Designing a minibinder against a Pentatominae neuropeptide

The target is a neuropeptide from Pentatominae, or possibly one domain of it: MFQGLSRKNMTFIERLELEFAQNYLKIHELIEKWQDTLERSRPSNLRFLDNLTTTLEYASTLLYGDLTDFKKMLDSYVAPPDGEQDVQLDALVSIWESIQPHVRVVEAAFQNIYKLL

The starting binder is: MSLEEALEILEEIEPLYEEYIRYYEEESKRYPSSSRPYRVIERTIRFLTEFYNSLKQAREELEKEQ

A model of the two together, with the target as the first chain:
């Protein structure tokens, strides 16, 4: 018989790891869906989409780089001794907060370009 | 999709990116220019600027075909 378990005890680092995985997967799925759509339905007479597509693909590559760099920093995290300021965590949070808008604007750009298909 | 429909969509989208660029230019001021958060935001601004320019070019190309 299964009984409910609390998941409120996740450390802040574990939460960042979960958020990283969710965002990385989201970007991966957006790119795959776009590539599938281009393969199935790209009209050859819509040349104006080529420039938009190239820009989105480049932006996705840069975002993957940012996510990968964040993951390296997250993997190297070491909790400081009790009573010391957690400078490394502060840096991780700050970088992660700056990545979130980037993820959102790339996602929004894909959604906007889909309106043209 | 007709040329007119594509132009309407581009005209709705294009000004959003002007606002996004302005917003993130202000956001970048929160950070030292040598910091990682600053560099991430600068890449976001670069993307937004390139996408904005691509939207303008697409609109201009379609306007020539009307």
């Amino acid at each position: 018989m299964f009984q409910g378990l609390s998941r409120k005890n996740m450390t802040f680092i574990e939460r960042l790891e979960l958020e990283f995985a969710q965002n990385y997967l989201k970007i991966h799925e957006l790119i795959e869906k776009w590539q599938d759509t281009l393969e199935r339905s790209r009209p050859s007479n819509l040349r104006f989409l080529d420039n938009l597509t190239t820009t989105l693909e480049y932006a996705s590559t840069l975002l993957y780089g940012d996510l990968t760099d964040f993951k390296k920093m997250l993997d190297s995290y070491v909790a400081p001794p009790d009573g010391e300021q957690d400078v490394q965590l502060d840096a991780l949070v700050s970088i992660w907060e700056s990545i979130q808008p980037h993820v959102r604007v790339v996602e929004a750009a894909f959604q906007n370009i889909y309106k043209l298909l | 999709m007709s040329l007119e429909e594509a132009l309407e969509i581009l005209e709705e989208i294009e000004p959003l990116y002007e606002e996004y660029i302005r917003y993130y230019e202000e956001e970048s001021k929160r950070y030292p220019s040598s910091s990682r958060p600053y560099r991430v935001i600068e890449r976001t601004i670069r993307f937004l600027t390139e996408f904005y320019n691509s939207l303008k070019q697409a609109r201009e190309e379609l306007e020539k075909e009307q």

All structures and effects on binding here are informed guesses from computation, not measurements.

How would you rate the binder swap F47→M for predicted affinity: positive, negative or null?

Result: Strongly negative, most likely. F47, on the binder's second helix, lies against target T55, L56, A59, V105, V106 and A109. Methionine keeps only A59 of these and reaches toward target L62 and H102 instead. A thin, flexible chain apparently cannot fill the hydrophobic space between target helices as the broad ring does. The starting design remains the parent sequence, the one to which new swaps are applied.

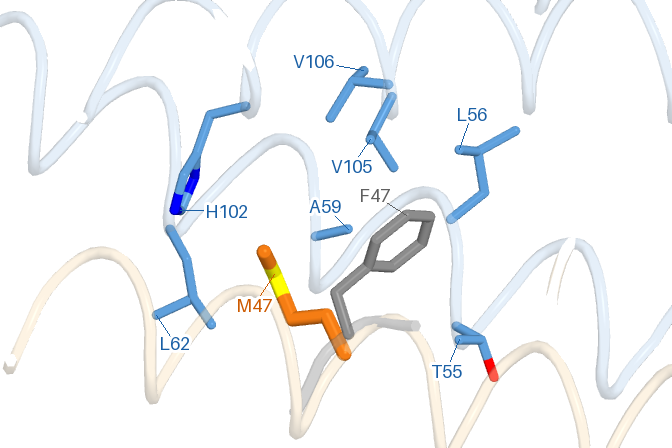
F47→M near target T55, L56, A59, V105 and V106, with the old side chain in gray, the new one in orange and target residues in blue. The close-ups each come from a single predicted structure, whose polar contacts are dashed; the text counts only contacts that most of the models share.

True or false: compared with the parent sequence, P37→S changes predicted binding very little.

Result: True. Proline, early in the second helix, rests on target S94 and I95. Serine instead hydrogen-bonds to S94, including its backbone, while binder V40 loses contact with target D66. The polar gain may simply offset the lost packing. The parent keeps P37.

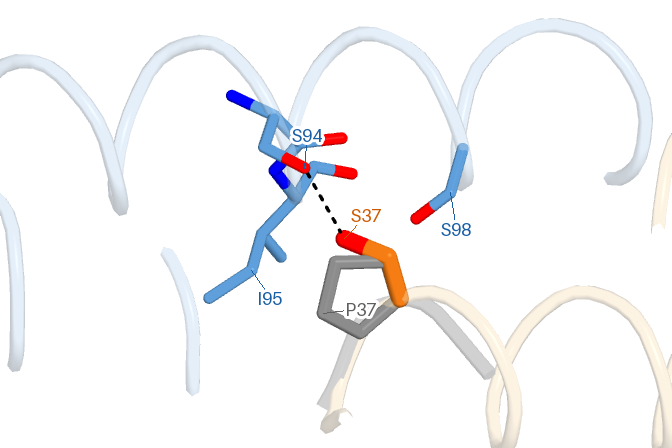
P37→S beside target S94, I95 and S98.

Does A6→G/E50→R/L62→P undermine the modelled binding of the parent sequence?

Result: Yes, severely, and the mutant is dropped. In the parent, A6 grazes target L116, E50 skims target T55 and Y58, and binder L62 sits against target F48. The mutant cannot be placed reliably on the target. Glycine and proline both tend to destabilize helices, and arginine reverses a charge, but no single swap can be assigned the blame.

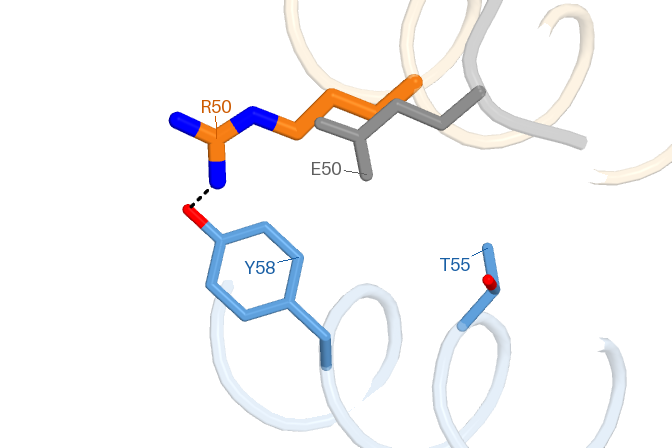
The E50→R swap with target T55 and Y58.

Determine whether the L55→E mutant retains, exceeds or falls short of the parent's predicted binding.

Result: It falls far short. Binder L55, on the second helix, meets target L52, leucine against leucine. With glutamate there, no dependable bound arrangement emerges. Burying a carboxylate against a hydrocarbon side chain is costly, which could explain the loss. L55 stays.

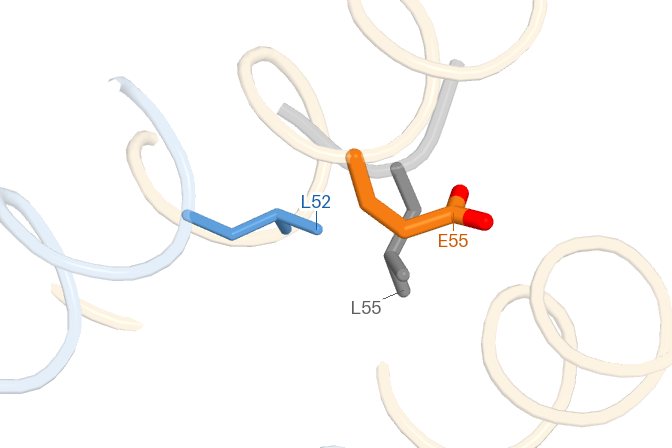
L55→E facing target L52.

Is S54→W predicted to strengthen or weaken binding to the target?

Result: It is predicted to weaken it greatly. The small binder S54 fits against target L52 and hydrogen-bonds to target T55. Tryptophan leaves the binder's position uncertain. Its large ring probably has no room where the helices approach so closely, and it removes the serine hydroxyl too. The swap is rejected.

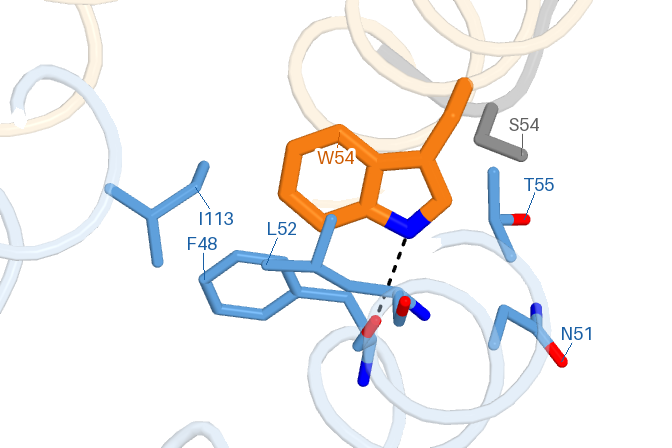
S54→W among target F48, N51, L52 and T55.

Would you expect the I13→M mutant to bind more weakly than the parent sequence, or more strongly?

Result: More weakly, most likely. Both side chains, on the binder's first helix, touch target N112, but the surroundings shift. Binder Y17 gives up its hydrogen bond to N112 for packing and a backbone hydrogen bond at target A109. Binder L10 loses target L116, and binder F47 loses A109. Branched isoleucine may hold the neighboring contacts in place better than methionine, and it is retained.

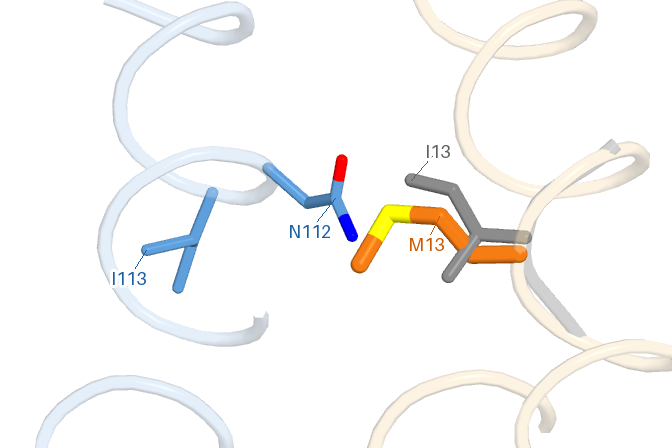
I13→M next to target N112 and I113.

Rate I13→K/Y17→F/L55→F as positive, negative or null for predicted affinity.

Result: Very negative, most likely. In the parent, I13 leans on target N112, Y17 hydrogen-bonds to that same residue, and L55 contacts target L52. The mutant introduces a charge, removes a hydroxyl and enlarges a leucine all at once, and no trustworthy complex results. Any of these could contribute, and none is carried forward.

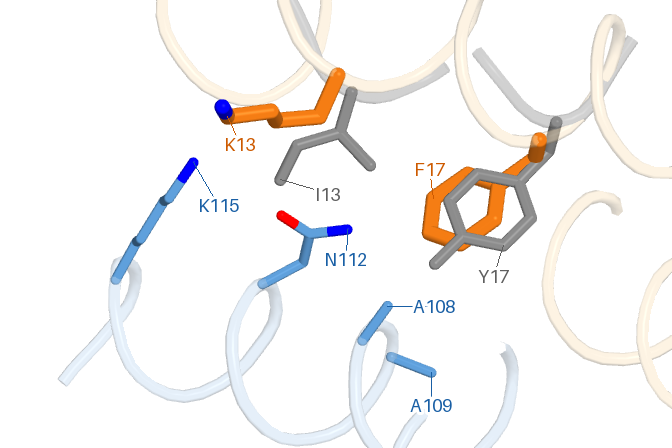
Y17→F and I13→K, laid onto the earlier design's pose, near target A108, A109, N112 and K115.

True or false: M1→D makes little difference to expected binding.

Result: False; predicted binding deteriorates. M1, in the loop at the binder's N-terminus, rests on target L116, whereas aspartate makes no lasting contact with the target. A short, charged side chain presumably prefers water to this leucine. The parent is unchanged.

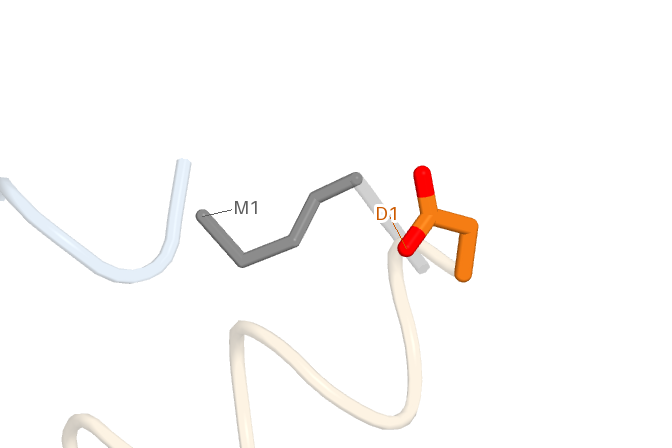
M1→D, with the old binder laid onto the new pose and no target residue close enough to draw.

Does I9→V/R36→Y/F51→Y undermine what the parent sequence does well in the predictions?

Result: No, it keeps pace. V9 preserves isoleucine's contacts with target K115 and L116. Y36 lies on target M73 and I95, as arginine does, and adds a hydrogen bond to target D69. Y51 keeps the ring against target L52, T55, L56 and A109 and hydrogen-bonds to the A109 backbone. The added bonds bring no net gain, perhaps because polar groups must shed water to form them, though opposing effects could also cancel. The parent stays.

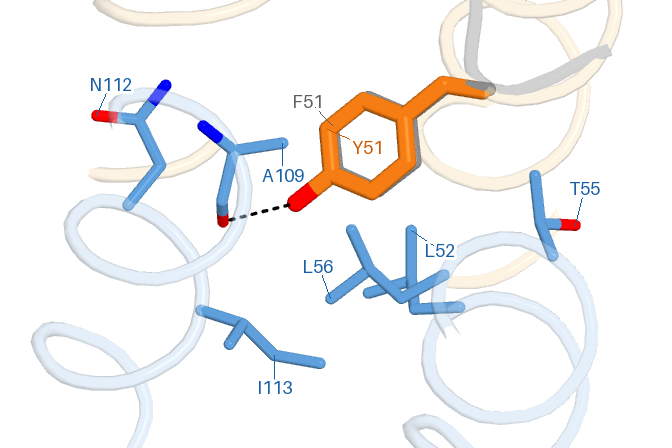
F51→Y surrounded by target L52, T55, L56 and A109.

Does the L55→S mutant retain, exceed or fall short of the parent's computed binding?

Result: It falls short. Serine hardly reaches target L52, against which leucine packs. The loss is milder than with glutamate, consistent with the idea that giving up hydrophobic contact hurts and adding a charge hurts more. Leucine is kept.

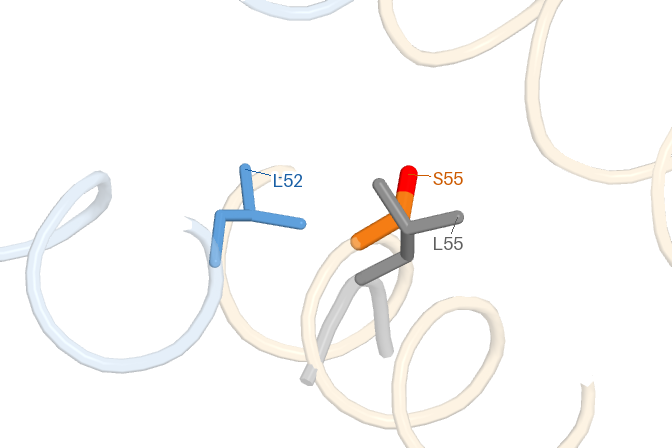
L55→S opposite target L52.

Is the Y24→L mutant predicted to strengthen or weaken binding?

Result: It is predicted to weaken it sharply. Y24, on the first helix, covers target P101 and V105, while the leucine mutant finds no convincing placement. Hydrophobicity alone seems insufficient here, and the reach and flat face of the ring may be what counts. Y24 remains.

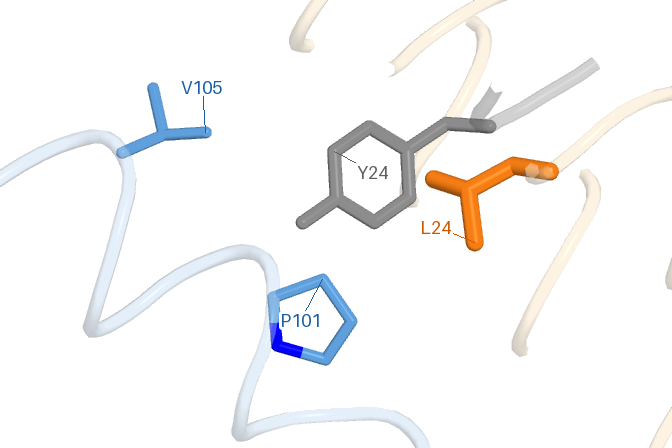
Y24→L by target P101 and V105.

Would L16→Q/R36→I/I41→L be expected to bind more weakly than the parent sequence, or more strongly?

Result: More strongly, most likely. On the first helix, Q16 brushes target N112, where leucine has no stable contact. On the second, I36 takes over arginine's packing against target M73 and I95, while L41 has less contact with target S98 than isoleucine does. An uncharged side chain may suit the nonpolar M73 and I95, but the contacts do not clearly explain the gain, and no swap is tested alone. All three enter the new parent sequence.

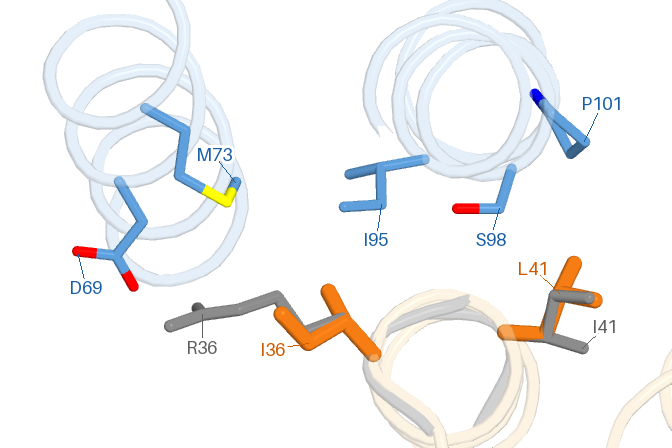
R36→I and I41→L with target D69, M73, I95, S98 and P101.

Rate M1→P as positive, negative or null for predicted affinity.

Result: Positive, most likely. Methionine contacts target L116, and proline contacts both L116 and the terminal L117. Its compact, rigid ring may settle the binder's end against these leucines. Together with the aspartate mutant, this suggests that nonpolar character is useful here. P1 joins the parent sequence.

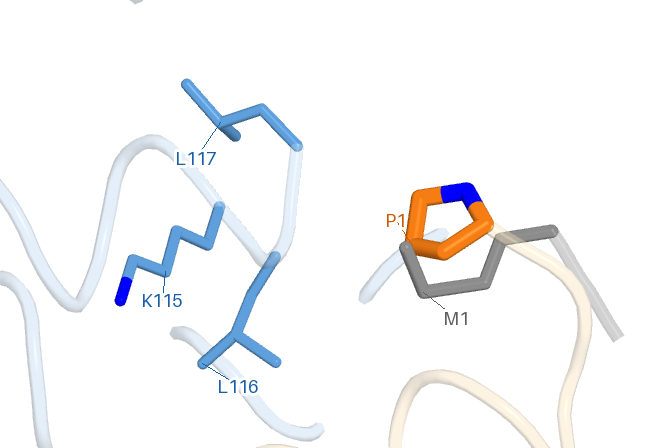
M1→P near target K115, L116 and L117.

True or false: R43→T leaves predicted binding almost unchanged.

Result: False; it deteriorates. R43, on the second helix, forms a salt bridge with target D66. Threonine, short and neutral, touches target L62 instead. That packing apparently does not repay the lost charge pair, so R43 stays.

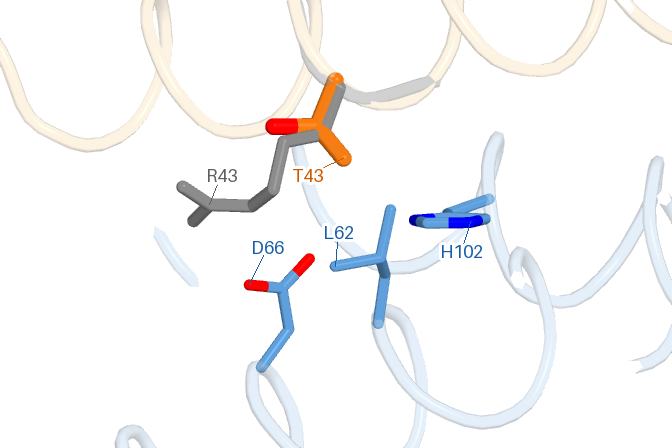
R43→T with target L62, D66 and H102.

Does L48→Q undermine the parent's modelled hold on the target?

Result: Yes, it does. Binder L48, on the second helix, lies against target V105. Glutamine does too, and binder T44 also gains contact with V105. Contact alone is therefore a poor guide: a polar amide probably makes a worse partner for valine than leucine does. The swap is discarded.

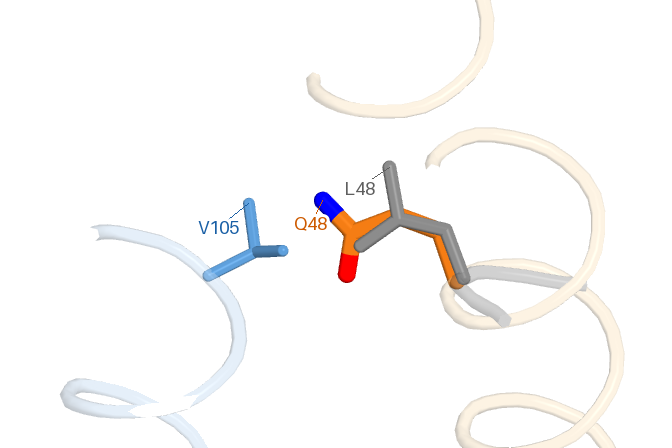
L48→Q against target V105.

Determine whether the A6→R mutant retains, exceeds or falls short of the parent's predicted binding.

Result: It exceeds it. Alanine, on the first helix, only just reaches target L116. Arginine lies against target F48 and L116 and hydrogen-bonds to the L116 backbone. Binder E61 also gains contact with F48, although P1 loses L116. Arginine's length probably lets it span these nonpolar residues while its tip finds a polar partner. The swap is kept.

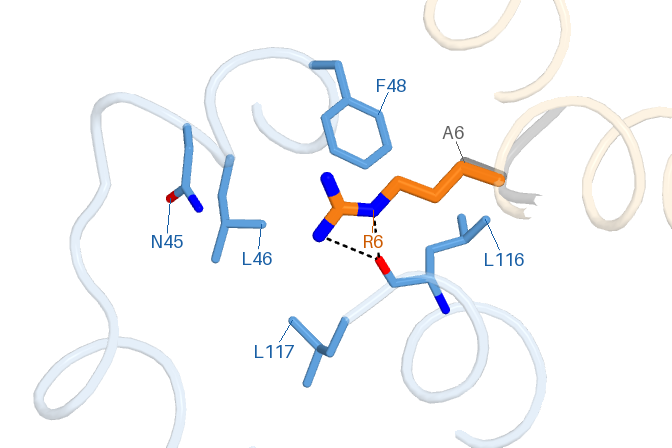
A6→R among target N45, L46, F48, L116 and L117.

The best design overall carries M1→P/A6→R/L16→Q/R36→I/I41→L. It is predicted to bind far better than the starting binder, and its interface is modelled with confidence. Its sequence is: PSLEERLEILEEIEPQYEEYIRYYEEESKRYPSSSIPYRVLERTIRFLTEFYNSLKQAREELEKEQ

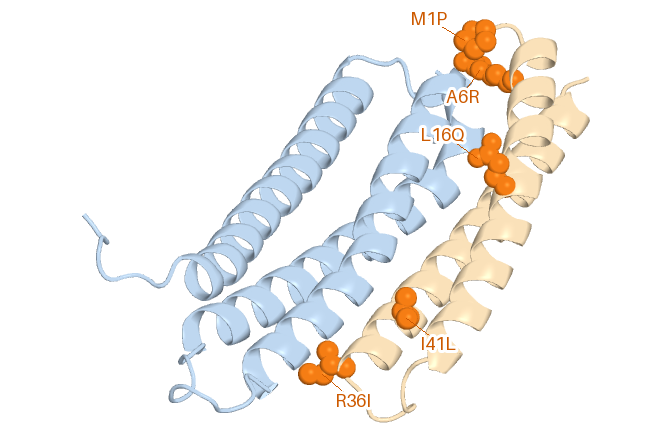
The final complex, with the target in pale blue, the binder in pale orange and side chains that differ from the start as orange spheres.

What, then, does this target want from a binder? The predictions favor a hydrophobic center with aromatic rings: binder F47 between target L56, A59, V105 and V106, and binder Y24 over target P101 and V105. Binder position 51 holds another ring against target L52, T55 and A109, and tyrosine appears tolerable there in combination with other swaps. Around these, the predictions favor leucines at binder 48 and 55, facing target V105 and L52, and isoleucine at binder 13 beside target N112.

Polar side chains are favored where they have partners: binder R43 with target D66, the small binder S54 with target T55, and binder R6 with the backbone of target L116. Binder P1 suits the target's terminal L117. Binder Q16, I36 and L41 are supported only as a group, while position 37 accepts proline or serine.

The predictions argue against replacing the rings at binder 24 and 47 with aliphatic chains, crowding position 54, removing the salt bridge at 43, or putting polar or acidic groups against the target's nonpolar side chains at binder 1, 48 and 55. They also caution that an extra hydrogen bond or contact does not by itself make a better design.